# Mutating a minibinder against a DUF35 domain-containing protein

The binder covers an exposed strand of the target, the aromatic-rich loop that follows it, and a proline-rich stretch near the N-terminus. The target is a DUF35 domain-containing protein from Alphaproteobacteria, and the binder is 64 residues long.

Target sequence: MIDIPRPPDNDINRPHWEAAAQGKLLVQRCASCGNTRFPAMSACPRCHSAESSWIECGGRGTIESFCIFHKAYWPGLKAAIPYTVLQVALPEGLSIITNLAGMSGHAPRIGATVEAVFEKVADDLVLVRFKELPEEDLAHEN

Starting binder: GYVTVRLRSGDLVTIYLDLSRDRYFAAIVDFFPVLIIRREGNRLYVTDVDDDEPVVVDVDDFEQ

The predicted pose of the binder on its target:
Amino acid sequence: MIDIPRPPDNDINRPHWEAAAQGKLLVQRCASCGNTRFPAMSACPRCHSAESSWIECGGRGTIESFCIFHKAYWPGLKAAIPYTVLQVALPEGLSIITNLAGMSGHAPRIGATVEAVFEKVADDLVLVRFKELPEEDLAHEN
Amino acid sequence: GYVTVRLRSGDLVTIYLDLSRDRYFAAIVDFFPVLIIRREGNRLYVTDVDDDEPVVVDVDDFEQ
Repeated sequence: MIDIPRPPDNDINRPHWEAAAQGKLLVQRCASCGNTRFPAMSACPRCHSAESSWIECGGRGTIESFCIFHKAYWPGLKAAIPYTVLQVALPEGLSIITNLAGMSGHAPRIGATVEAVFEKVADDLVLVRFKELPEEDLAHEN
Repeated sequence: GYVTVRLRSGDLVTIYLDLSRDRYFAAIVDFFPVLIIRREGNRLYVTDVDDDEPVVVDVDDFEQ
């Protein structure tokens, strides 16, 4: 039984999905103006170029905003309520929207540093999610 | 700031935004847009994917 919607087979985001299965976060970058984006689009939303490449992100970002949901939009979410959806700013120049790791429902701190984790949600699907880094770990970087 | 919104289904969502910056936020669960939040002036329009009409929230109701 499929309790969760799936991307279509010919999804323009296939390189993202394949990279996530390998523990890598890939996003599109416009070949003309350099704009970075996810989800993928056939044309750049900034300059309308059809030329792009996929770039690998470092996997760290900053929480800009979030929502905590007490609603299950499909049956598979009932066990996960409450769950938190983040807007994460990446140093590569874009924001990505996805869940806290483990479908956790706590309130993180806006401005907190997060790290990508790659979570298998079905036999053939790995999603990129984010978890907070402890402040202790942040003090030892750079 | 933040606000807790009761969707038309009766379910709650708590929204945390930087009101000085954010005019639009599309909440996506597992790559599926489920909630769109759009600011116009002193109002937030919170549209659930399951609803035909938004729930309106006054920006002044946000807690700090």

All structures and binding effects here are computed, not measured. Each variant is compared with the baseline, the best design so far, and every mutation is in the binder.

1. True or false: L7→D/Y16→A costs the binder some of its binding? True, and the predicted loss is large. On the first strand, D7 forms a salt bridge with target K71, which leucine only grazed. On the second, A16 keeps its backbone hydrogen bond and packing with target F66 but no longer reaches I68, which binder T14 now touches. Losing the aromatic ring may be costly, though neither mutation is tested alone.

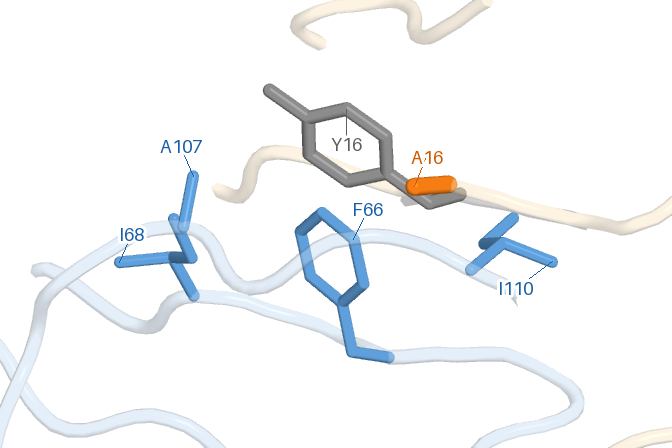
Y16→A beside target F66, I68, A107 and I110, with the old side chain gray, the new one orange and target residues blue. These views use one predicted model apiece and draw its polar contacts as dashes; only those that persist from model to model count as bonds in the text.

2. Does F25→M lose or gain affinity? Neither, according to the prediction. In a binder loop, F25 rests against target F66, C67, Q87 and I97. Methionine keeps the first two and trades the others for S65, so a flexible hydrophobic side chain seems an adequate substitute. The baseline keeps F25.

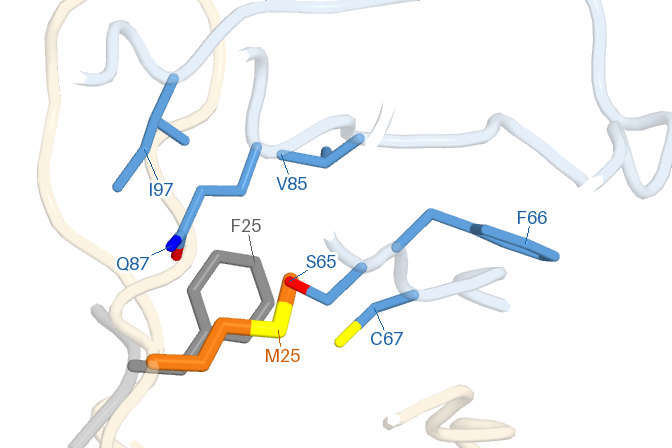
F25→M with target S65, F66, C67, V85, Q87 and I97.

3. Does D11→G/D22→W/A27→L/D48→N improve affinity? No, predicted affinity drops sharply, and the variant has no reliable placement on the target. In the baseline, D11 touches target K71, D22 skims S65 and Q87, A27 sits against F69 and V85, and D48 bonds to K71 and Y73. Removing charge near the lysine or crowding position 27 could each be responsible.

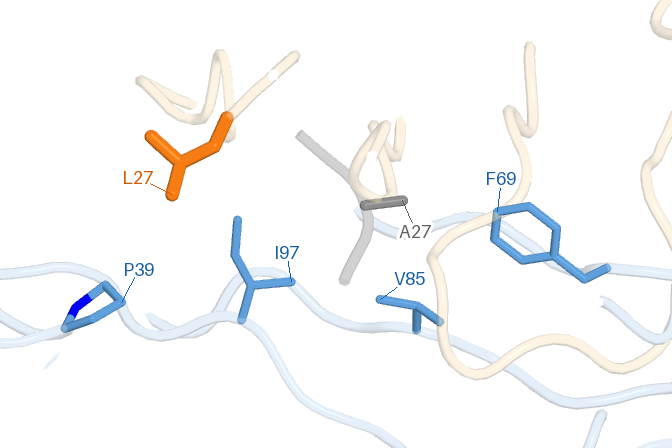
A27→L laid onto the earlier design's pose, with target P39, F69, V85 and I97.

4. How does D50→N affect the bound state? Its modelled stability is essentially unaltered. Loop residue D50 forms a salt bridge with target K71, whereas neutral asparagine only brushes K71 and Y73. This bridge appears dispensable, perhaps because binder D48 also pairs with the lysine. D50 stays.

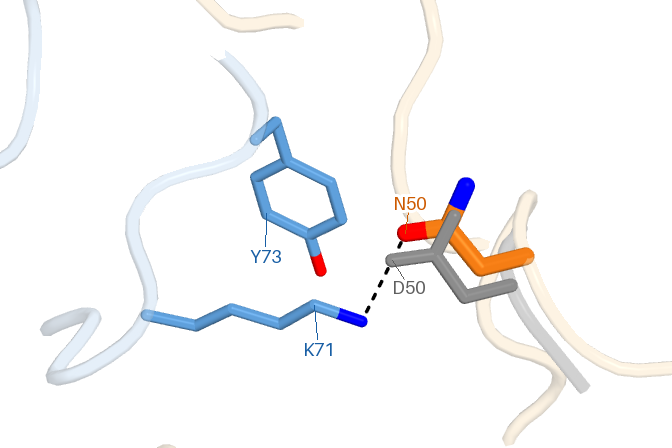
D50→N with target K71 and Y73.

5. Which way does affinity move with V13→M/I28→V? Downward, in the prediction. On the second strand, M13 adds target C67 to valine's contact with F69, while the shorter loop residue V28 still reaches I97. Binder L12, however, stops packing against target H70. The longer methionine may disturb the strand pairing, but the two effects cannot be separated.

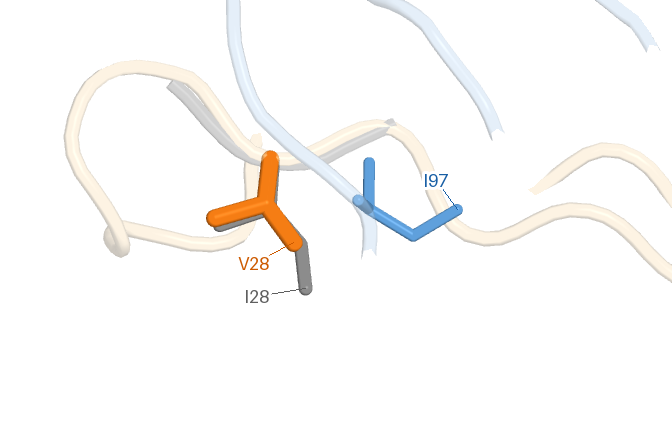
I28→V with target I97.

6. True or false: A27→P/I28→A/F31→E/V34→L weakens binding? False; predicted binding improves, and this becomes the baseline. All four lie in one binder loop. P27 adds target C67 to alanine's contacts with F69 and V85, while A28 largely withdraws from I97. E31 gives up phenylalanine's packing on target H16, W17 and L127 and lies loosely near F38 and P39. L34 keeps target F69 and Y73, adds W74 and Y83, and hydrogen-bonds to Y73 through the backbone. Leucine may fill this aromatic cluster better and proline may stiffen the loop, but the credit belongs to the set.

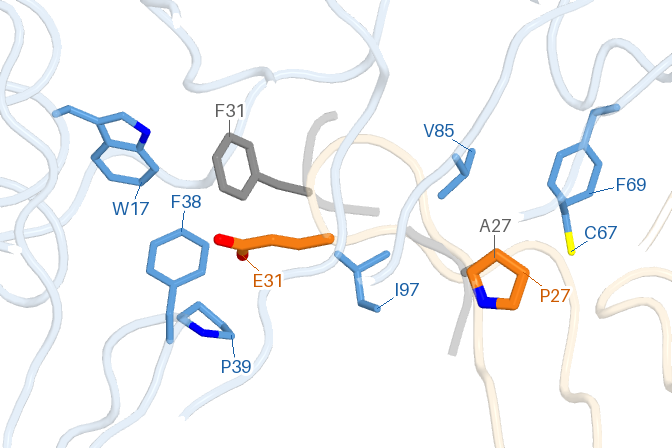
F31→E and A27→P with target W17, F38, P39, C67, F69, V85 and I97.

7. Is affinity lost or gained with L12→Q/V13→E/D22→T/F32→A? Much is predicted to be lost, and no dependable pose emerges. In the baseline, L12 lies against target H70, V13 against C67 and F69, and F32 against P5 and W74; D22 hardly reaches E64 and S65. Replacing three hydrophobic contacts with polar or tiny side chains plausibly removes too much packing.

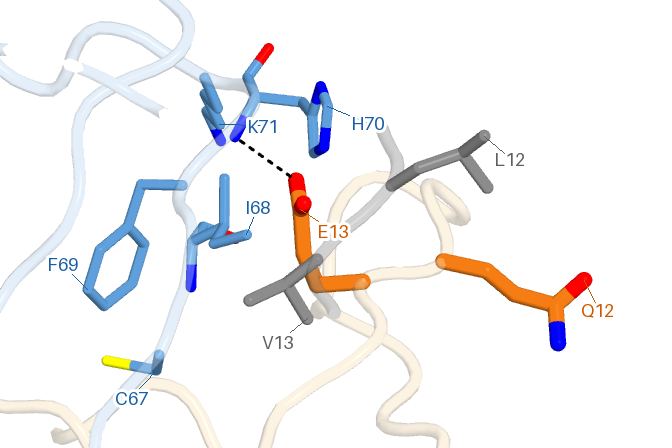
V13→E and L12→Q with target C67, I68, F69, H70 and K71.

8. Does F32→H improve affinity? Yes, predicted affinity rises, and H32 is carried forward. Histidine preserves this loop position's packing against target P5 and W74, adds R6, and hydrogen-bonds to the R6 backbone. Binder E31 also picks up target W17. A ring that can both pack and hydrogen-bond seems well suited to a patch with exposed backbone.

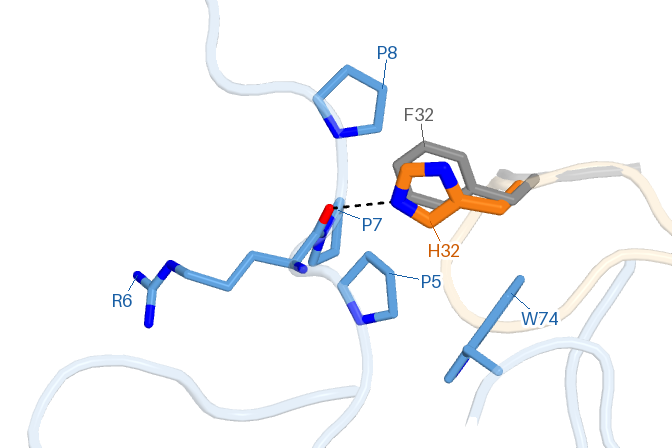
F32→H with target P5, R6, P7, P8 and W74.

9. What does R23→N/V49→F do to the bound state? It leaves the computed stability about the same. Loop position 23 has no lasting target contact with either side chain. In another loop, V49 touches target Y73, but phenylalanine holds no consistent contact, suggesting that this packing matters little. Neither mutation is kept.

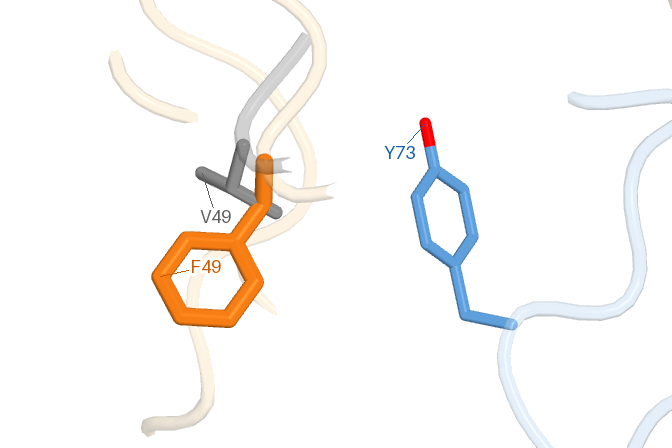
V49→F with target Y73.

10. In which direction does L7→I/D48→Q move affinity? Steeply downward, the prediction says. Position 7 remains marginal, but on the fourth strand Q48 loses aspartate's salt bridge to target K71 and hydrogen bond to Y73. Backbone hydrogen bonds from binder L12 to target H70 and from binder L34 to target Y73 also disappear. New salt bridges, binder D11 to target K71 and binder R23 to target E64, do not compensate. D48 probably anchors this region, although it is not changed alone.

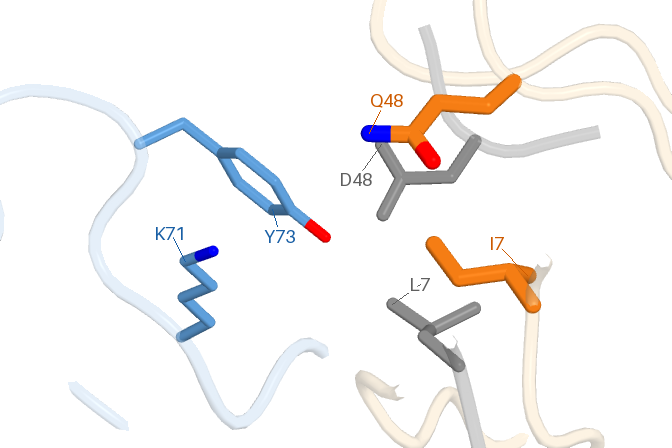
D48→Q and L7→I with target K71 and Y73.

11. True or false: H32→L gives up some binding? True, binding is predicted to weaken. Leucine still packs against target P5 and W74 but loses R6 and the hydrogen bond to its backbone. Both leucine and phenylalanine lack that bond and fare worse than histidine, which points to the polar ring as the advantage.

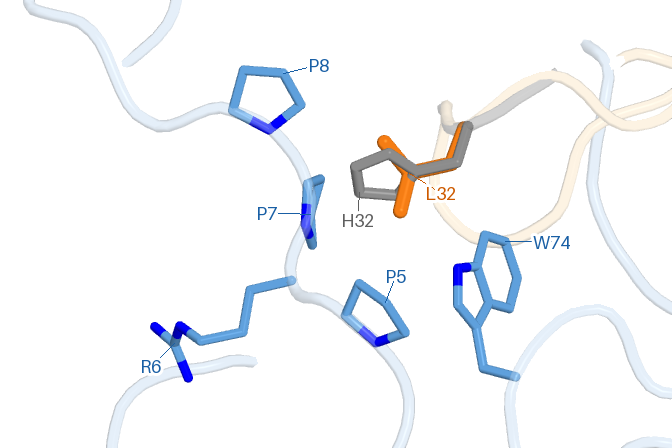
H32→L with target P5, R6, P7, P8 and W74.

12. Does R23→K gain or lose affinity? Neither; the predicted affinity holds. Arginine has no persistent contact here, and lysine only grazes target E64 and S65. Exchanging positive side chains at the fringe apparently matters little, and R23 remains.

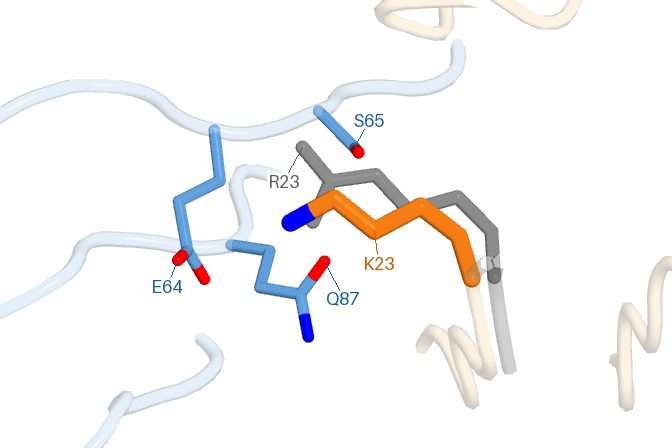
R23→K with target E64, S65 and Q87.

13. Is affinity improved by L7→Y/V13→E? No, it is predicted to fall heavily, with no trustworthy bound arrangement. Baseline L7 only skims target K71 and Y73, whereas V13 packs against C67 and F69. Both variants containing E13 lose their pose, suggesting that charge is unwelcome on this hydrophobic patch, though tyrosine's bulk could contribute.

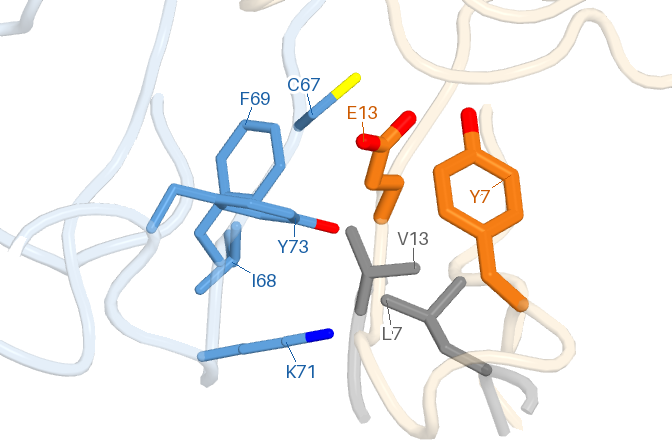
V13→E and L7→Y with target C67, I68, F69, K71 and Y73.

14. How does the bound state respond to D30→W? It is strongly destabilised in the model. Loop residue D30 touches target I4, P7 and L127 and forms a salt bridge with R129. Tryptophan keeps only P7 and reaches W17, F38 and P39 instead. Binder V13 loses target C67, binder V29 loses Y83, and binder E31 loses P7, so the large ring may push the loop out of place.

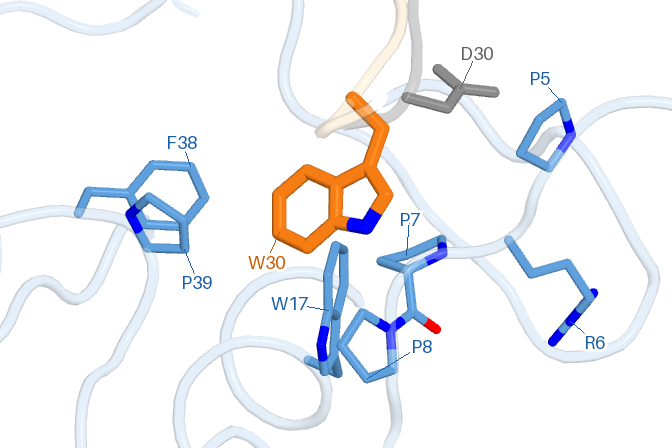
D30→W with target P5, R6, P7, P8, W17, F38 and P39.

15. Where does affinity go with D30→N/V55→I? Upward, by prediction, and the baseline takes both. N30 also abandons the salt bridge to target R129, but keeps P7 and hydrogen-bonds to the backbone of P5. Binder E31 shifts from target P7 and W17 to P8, and binder L7 and S9 settle against target K71. Position 55, on the fifth strand, has no regular target contact before or after. Asparagine's hydrogen-bond donor is therefore the likelier cause, though it is not isolated.

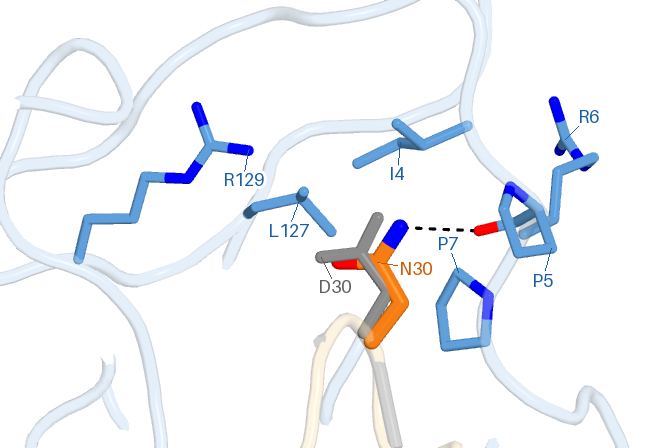
D30→N with target I4, P5, R6, P7, L127 and R129.

16. True or false: V13→M/T14→M/E31→I/H32→F reduces binding? True; the predicted loss is large, and the binder's position becomes uncertain. In the baseline, V13 packs against target C67 and F69, T14 pairs with the I68 backbone, and E31 lies against P8, F38 and P39. Phenylalanine cannot make H32's hydrogen bond to target R6, and two methionines may crowd the paired strand, but their shares are unknown.

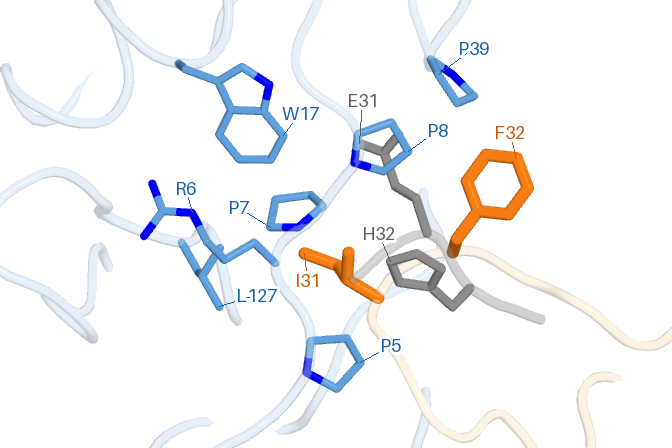
E31→I and H32→F laid onto the earlier design's pose, with target P5, R6, P7, P8, W17, P39 and L127.

The best design is variant 15, carrying A27→P/I28→A/D30→N/F31→E/F32→H/V34→L/V55→I. It is predicted to bind far better than the starting design, with a confidently modelled interface.

Final binder: GYVTVRLRSGDLVTIYLDLSRDRYFAPAVNEHPLLIIRREGNRLYVTDVDDDEPIVVDVDDFEQ

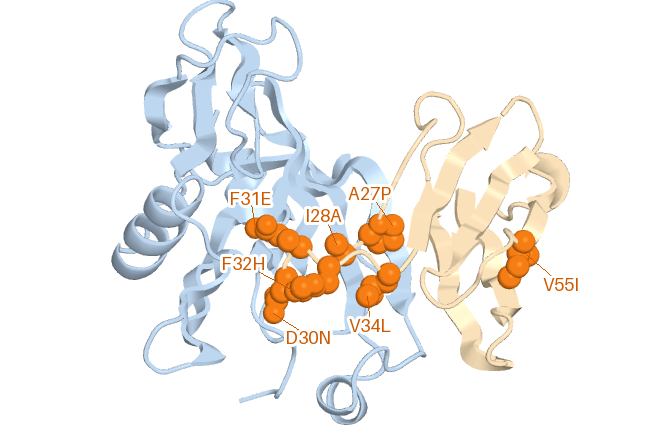
The final complex, with the target pale blue, the binder pale orange and side chains that differ from the start as orange spheres.

The predictions favor a binder strand whose L12, T14 and Y16 pair backbone to backbone with target H70, I68 and F66. Around it, they favor hydrophobic packing: compact V13 and P27 against target C67 and F69, phenylalanine or methionine at binder position 25, and L34 among target F69, Y73, W74 and Y83. Binder D48 appears to be the important acidic partner for target K71 and Y73, while the charge on binder D50 is optional.

Along the target's N-terminal stretch, the predictions favor modest polar side chains that bond to backbone: binder H32 to target R6 and, less certainly, binder N30 to target P5. They disfavor tryptophan at binder position 30 and purely hydrophobic residues at 32. On the evidence of combined mutations only, they also argue against charge or extra length at binder position 13, trimming Y16, and neutralising D48.